Side-chain changes in a nanobody against a carrier domain

The target was a carrier domain-containing protein from Promicromonosporaceae.

Target sequence: MPTSSPRLPPADLGTPEIVRSITDVVLEIPADLPHDARFDDHDVDSLVLAEAAVVVTRLYGVEVHEWELRDAGTLQGVADVVRERVAAHRAGR

Starting nanobody: QVQLQESGGGLVQAGGSLRLSCAASGSISTRYIATWYRQAPGKQREWVATMLSNGLTLYASSVEGRFTLSRDNAKNTVYLQMNSLKPEDTAVYYCNLKDSSSEYWGQGTQVTVSS

The predicted pose of the binder on its target:
Amino acid sequence: MPTSSPRLPPADLGTPEIVRSITDVVLEIPADLPHDARFDDHDVDSLVLAEAAVVVTRLYGVEVHEWELRDAGTLQGVADVVRERVAAHRAGR
Amino acid sequence: QVQLQESGGGLVQAGGSLRLSCAASGSISTRYIATWYRQAPGKQREWVATMLSNGLTLYASSVEGRFTLSRDNAKNTVYLQMNSLKPEDTAVYYCNLKDSSSEYWGQGTQVTVSS
């Protein structure tokens, strides 16, 4: 379960860590779904992606929307979006 | 068409408790995300808490440990139990439900916490 402690982004921005942070919470996404599997082919619908966007937004402290995850198309794509968004946030410091 | 009705707001002394309800009328999926937001006068709307469709809950740090989300799917109702209330919790509280096709908002219920 997410902690109530100060919200700190996970230190590891590798694809496996980002994906795990999502699949540990959004249980409709199988933990063993291949990272290059297309959401369209695996019953990952817009509600599931909206849940993932909420989790990512709250965990990483950056705004990410369902439509961005849908456009990303795969868990690898989602991890890339999160990594890019966190990097942009850091650079704006 | 689904409509949401919040209830349970009111005036309460600091340290007190309230339970907000968000009742959905009409046909709604049992798969939905439920979110409470709040907005104090002159401030931006603030995220309070979210319940995912699988029942897992997430809370803003300002309310964690004091507020608890729950739901009763038979009644199509989501609850926000608010304990140890503080004057800073004073706001209009809005319920939001999102299913796979639509997003619904209530009109809000006022919570006022006096010192």

The site was mostly helical, with the target's hydrophobic V25, L47, A50, V54 and V55 alongside its acidic E28, D45 and E51 and basic R58. All structures and binding effects here were predictions, not measurements, and may be mistaken.

Numbering runs sequentially along each chain, without an antibody scheme. Changed residues always belong to the binder, whose binding loops are called CDRs. Each trial modified the template, the best design up to that point, and was compared with it.

Trial 1. The changes were I33→R in CDR1 and L56→I in CDR2. I33 had rested against the target's L47, A50 and E51, and L56 against its V25. The pair came out far behind in the prediction, with no reliable binding arrangement. Arginine may have put a charge against a largely nonpolar patch.

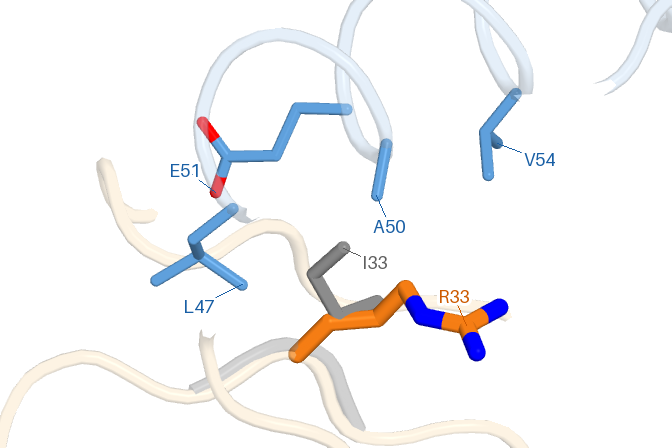
I33→R near the target's L47, A50, E51 and V54, with the old side chain gray, the new orange and target residues blue. In every panel, a dashed line is a polar contact in that particular model; the text follows the consensus of the predictions, so the two can differ.

Trial 2. I33→E altered the same contact, while S53→A removed a CDR2 hydroxyl that had hydrogen-bonded to the target's E28 and E51. This was predicted to be strongly deleterious, and the binder could not be placed confidently. Glutamate might have repelled the target's E51, and alanine could not replace the hydroxyl's bonds.

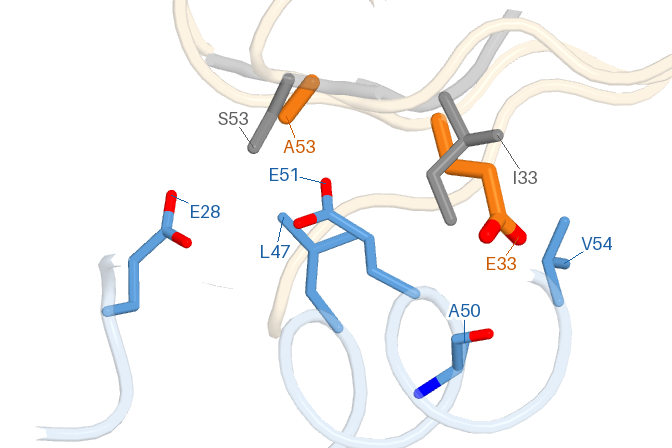
I33→E and S53→A with the target's E28, L47, A50 and E51.

Trial 3. Y32→L, I33→N and N54→E came together. Y32 had grazed the target's L47, I33 had covered its L47, A50 and E51, and N54 had hydrogen-bonded to its V25 backbone. The variant fell far behind in the prediction, its placement uncertain. Lost hydrophobic packing at 33 or added negative charge near the target's E28 could have been responsible.

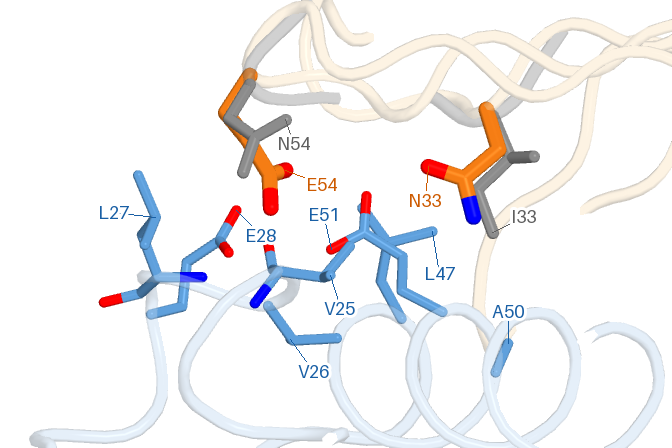
I33→N and N54→E with the target's V25, E28, L47 and E51.

Trial 4. R31→P replaced a residue that had formed a salt bridge with the target's D45 and leaned on its L47. It came with I33→V and L52→W, both at residues touching the target's E51. The set was predicted to be highly deleterious and yielded no convincing complex. Proline could not keep the salt bridge, valine offered less reach, and tryptophan may have crowded the helix.

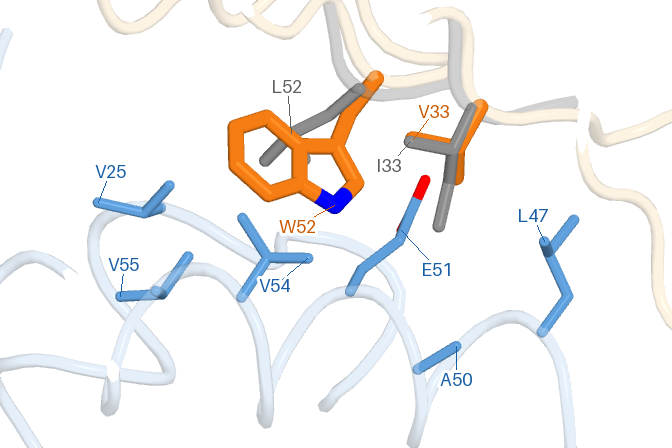
L52→W and I33→V with the target's V25, L47, E51 and V54.

Trial 5. I33→M was combined with K98→F and S100→K in CDR3. I33 had contacted the target's L47, A50 and E51, K98 its A50, and the S100 backbone its S46. The trio came out ahead in the prediction and became the template. M33 reached the target's A50, E51 and V54, F98 spread over its S46, L47 and A50, and K100 made a backbone-to-backbone hydrogen bond with its L47. Flexible methionine and a flat ring plausibly covered the nonpolar patch better, though no change was isolated.

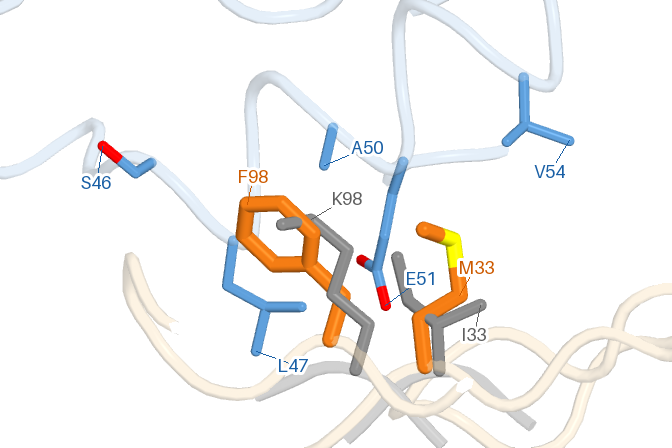
I33→M and K98→F with the target's S46, L47, A50 and V54.

Trial 6. L52→D, L56→F and T57→S all lay in CDR2, where the old residues had pressed on the target's E51, packed against its V25 and brushed its P2, respectively. Their effect was predicted to be severely deleterious, leaving no dependable pose. Aspartate beside the target's E51 was a likely source of repulsion.

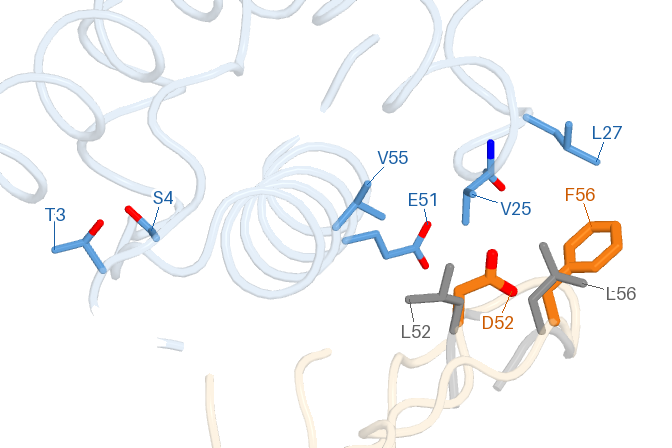
L52→D and L56→F with the target's V25, L27, E51 and V55.

Trial 7. T50→L in CDR2 joined L56→F and F98→L. T50 had met the target's V54, L56 its V25, and F98 its S46, L47 and A50. The combination was predicted to be about neutral, so the template stayed. The binder shifted: L50 met the target's R58, F56 kept its V25, and L52 gained its V25 and V55. However, L98 made only glancing contact, M33 left the target's A50, and S53 lost its bond to the target's E28. Gains and losses may have cancelled.

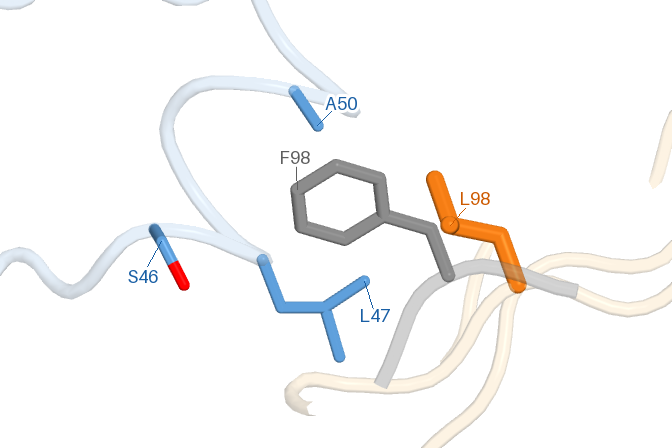
F98→L with the target's S46, L47 and A50.

Trial 8. The changes were T57→A, L58→N and K100→R. T57 had skimmed the target's P2 and L58 its V54 and V55, while the K100 backbone had bonded to its L47. The design came out far behind in the prediction. In a shifted pose, A57 and N58 hardly reached the target and R100 had no lasting contact. S53 also lost the target's E28, and L56 its V25, suggesting that peripheral changes had unsettled the main contacts.

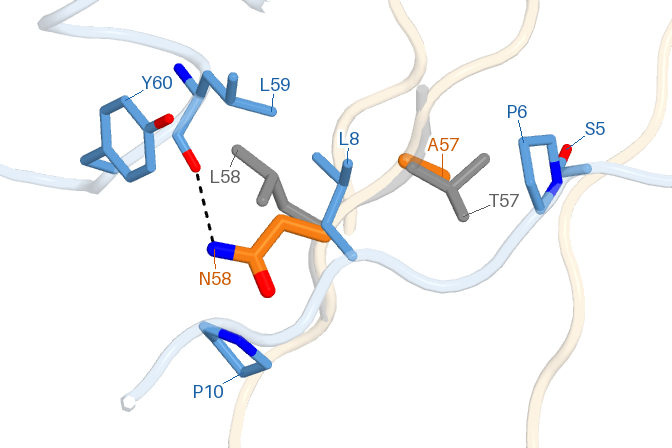
L58→N and T57→A with the target's S5, P6, L59 and Y60.

Trial 9. Y32→D and CDR3's S101→L replaced residues lightly touching the target's L47 and S46, respectively, and L52→I altered one lying on its E51. Together they were predicted to be strongly deleterious. D32 packed on the target's L47 and I52 kept its E51, but L101 found no stable partner. As the binder moved, W47 and L58 gained packing, while R31 lost the target's D45 and L47, and L56 its V25. Aspartate next to R31 may have disturbed the salt bridge.

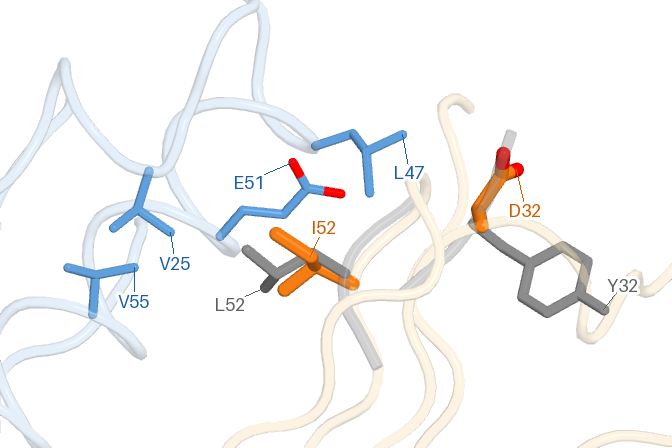
L52→I and Y32→D with the target's V25, L47, E51 and V55.

Trial 10. Y32→I, T50→I and F98→M replaced a faint contact with the target's L47, packing on its V54, and the ring over its S46, L47 and A50. This variant came out behind in the prediction. I32 still only grazed the target's L47, I50 met its R58 instead of V54, and M98 scarcely touched its L47 and A50. Thinner coverage of the hydrophobic patch probably contributed.

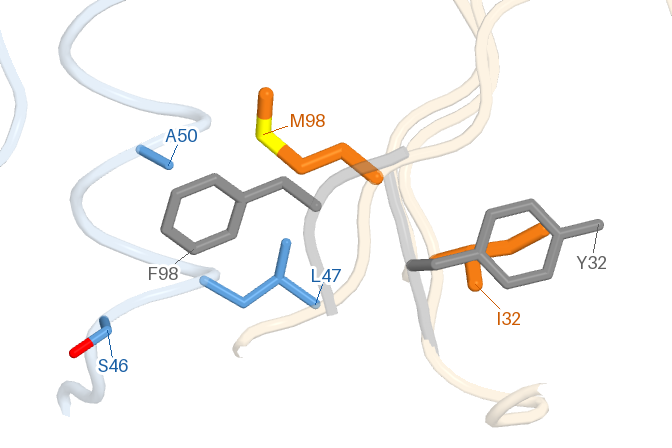
F98→M and Y32→I with the target's S46, L47 and A50.

Trial 11. S29→P changed a CDR1 residue with no consistent target contact, and N54→S replaced the hydrogen-bond partner of the target's V25 backbone. The pair was predicted to be beneficial and became the template. Neither new residue held a contact, and L56 loosened from the target's V25. In the binder's framework, however, W47 gained the target's V54 and T57, and E64 formed a salt bridge with its R58. The effect seemed indirect, perhaps through loop shape.

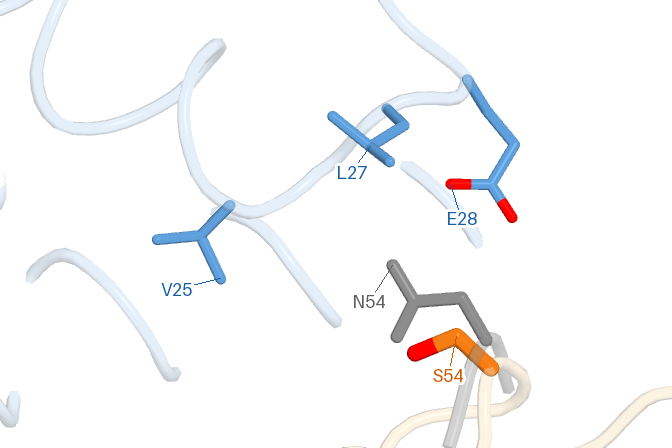
N54→S with the target's V25, L27 and E28.

Trial 12. T50→L, L52→D and F98→I were tried together. T50 had touched the target's V54, L52 its E51, and F98 its S46, L47, A50 and now E66. The result came out far behind in the prediction, without a trustworthy pose. As in trial 6, aspartate near the target's E51 was suspect, here possibly compounded by losing the ring.

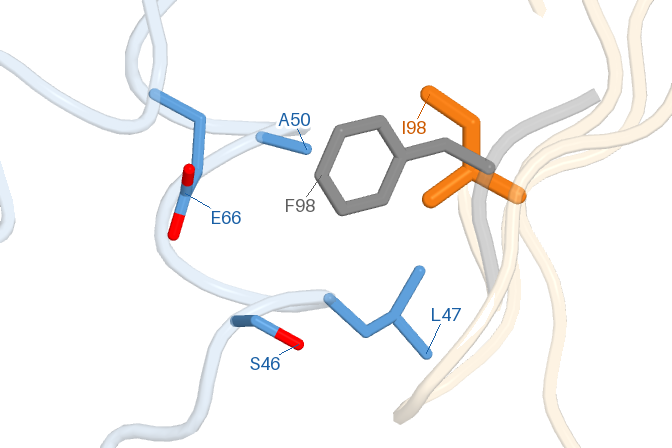
F98→I with the target's S46, L47, A50 and E66.

Trial 13. Y32→W changed a marginal contact with the target's L47, M33→W the residue on its A50, E51 and V54, and F98→R the ring spanning its S46, L47, A50 and E66. These were predicted to be highly deleterious, and no confident complex emerged. Tryptophan may have been too bulky at 33, and arginine too polar at 98.

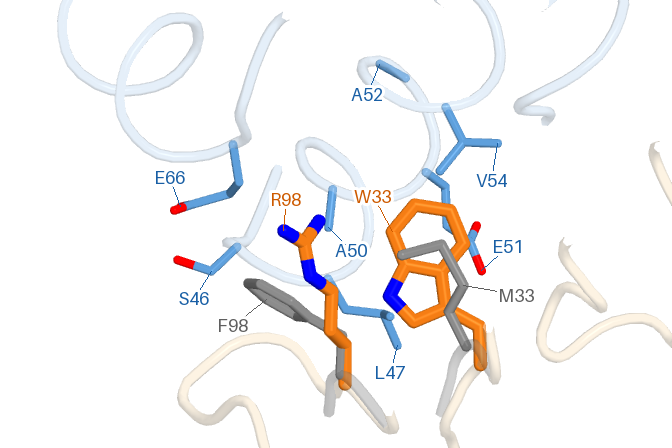
M33→W and F98→R with the target's L47, A50, V54 and E66.

Trial 14. T50→M and L52→N replaced the CDR2 residues resting on the target's V54 and E51. The pair landed far behind in the prediction, with its position unresolved. Methionine may have needed more room than threonine, or asparagine may have lacked leucine's nonpolar fit.

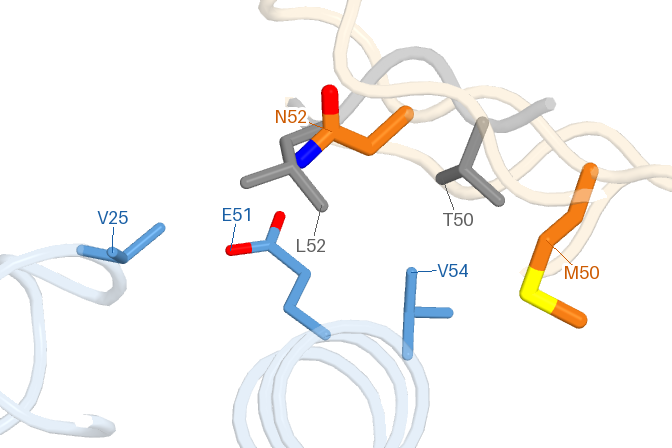
L52→N and T50→M with the target's V25, E51 and V54.

Trial 15. L52→V shortened the side chain on the target's E51, and D99→G removed a CDR3 side chain at a residue skimming its L47. This was predicted to be deleterious. V52 touched the target's V25 and E51, and L56 regained its V25, but G99 held no contact. W47 lost the target's V54 and T57, and F98 its E66. Valine may have seated the binder differently, or glycine loosened CDR3.

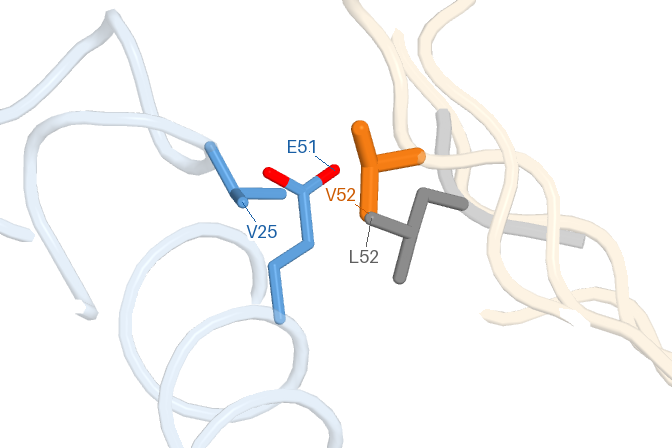
L52→V with the target's V25 and E51.

Trial 16. Y32→I, L56→I and D99→T each replaced a light contact, L56's with the target's V25 and the other two with its L47. The set came out ahead in the prediction and was kept. I56 packed against the target's V25, while I32 and T99 stayed peripheral and W47 lost the target's T57. Firmer packing or less negative charge near an acidic site may have helped. L56→I and Y32→I had each appeared in a losing trial, so a failed combination had not condemned every member.

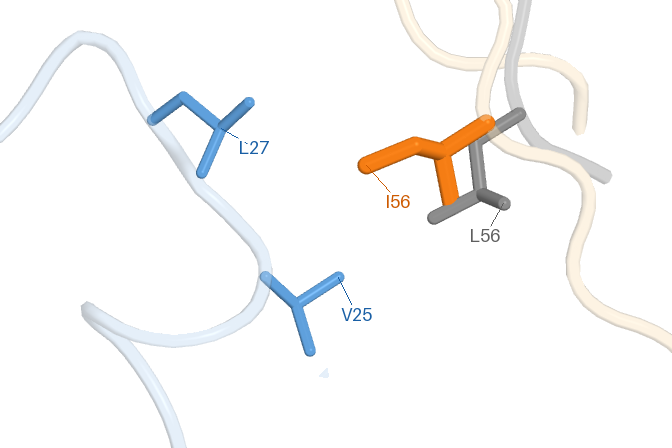
L56→I with the target's V25 and L27.

The best design, from trial 16, carried S29→P, Y32→I, I33→M, N54→S, L56→I, K98→F, D99→T and S100→K. It came out far ahead of the start in the prediction, with a confidently modelled interface.

Final nanobody: QVQLQESGGGLVQAGGSLRLSCAASGSIPTRIMATWYRQAPGKQREWVATMLSSGITLYASSVEGRFTLSRDNAKNTVYLQMNSLKPEDTAVYYCNLFTKSSEYWGQGTQVTVSS

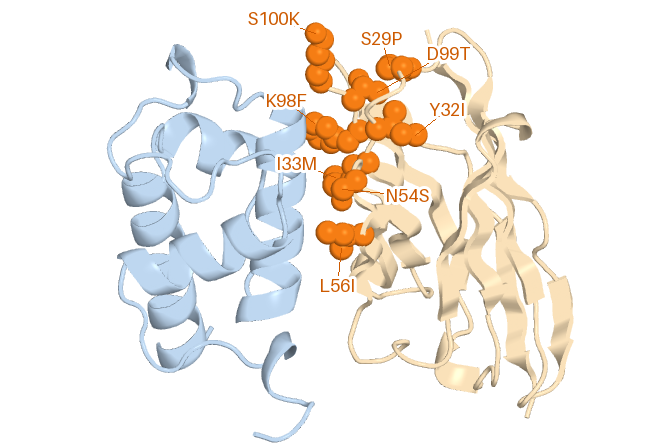
The final complex, with the target pale blue, the binder pale orange and side chains differing from the start as orange spheres.

The predictions favored hydrophobic cover for the target's L47, A50 and V54, with flexible methionine at binder position 33 and phenylalanine at 98. They also favored small threonine at 50 against the target's V54, leucine at 52 against its E51, and a nonpolar residue such as isoleucine at 56 against its V25. The binder's W47 and L58 extended this packing over the target's V54, R58 and V55.

Around that core, the favored design paired the binder's R31 with the target's E28 and D45, the S53 hydroxyl with its E28 and E51, and E64 with its R58. Although changes were always tested in groups, the predictions argued against polar, charged, very bulky or shorter residues at binder position 33, against replacing leucine at 52, and against adding acidic side chains near the target's own.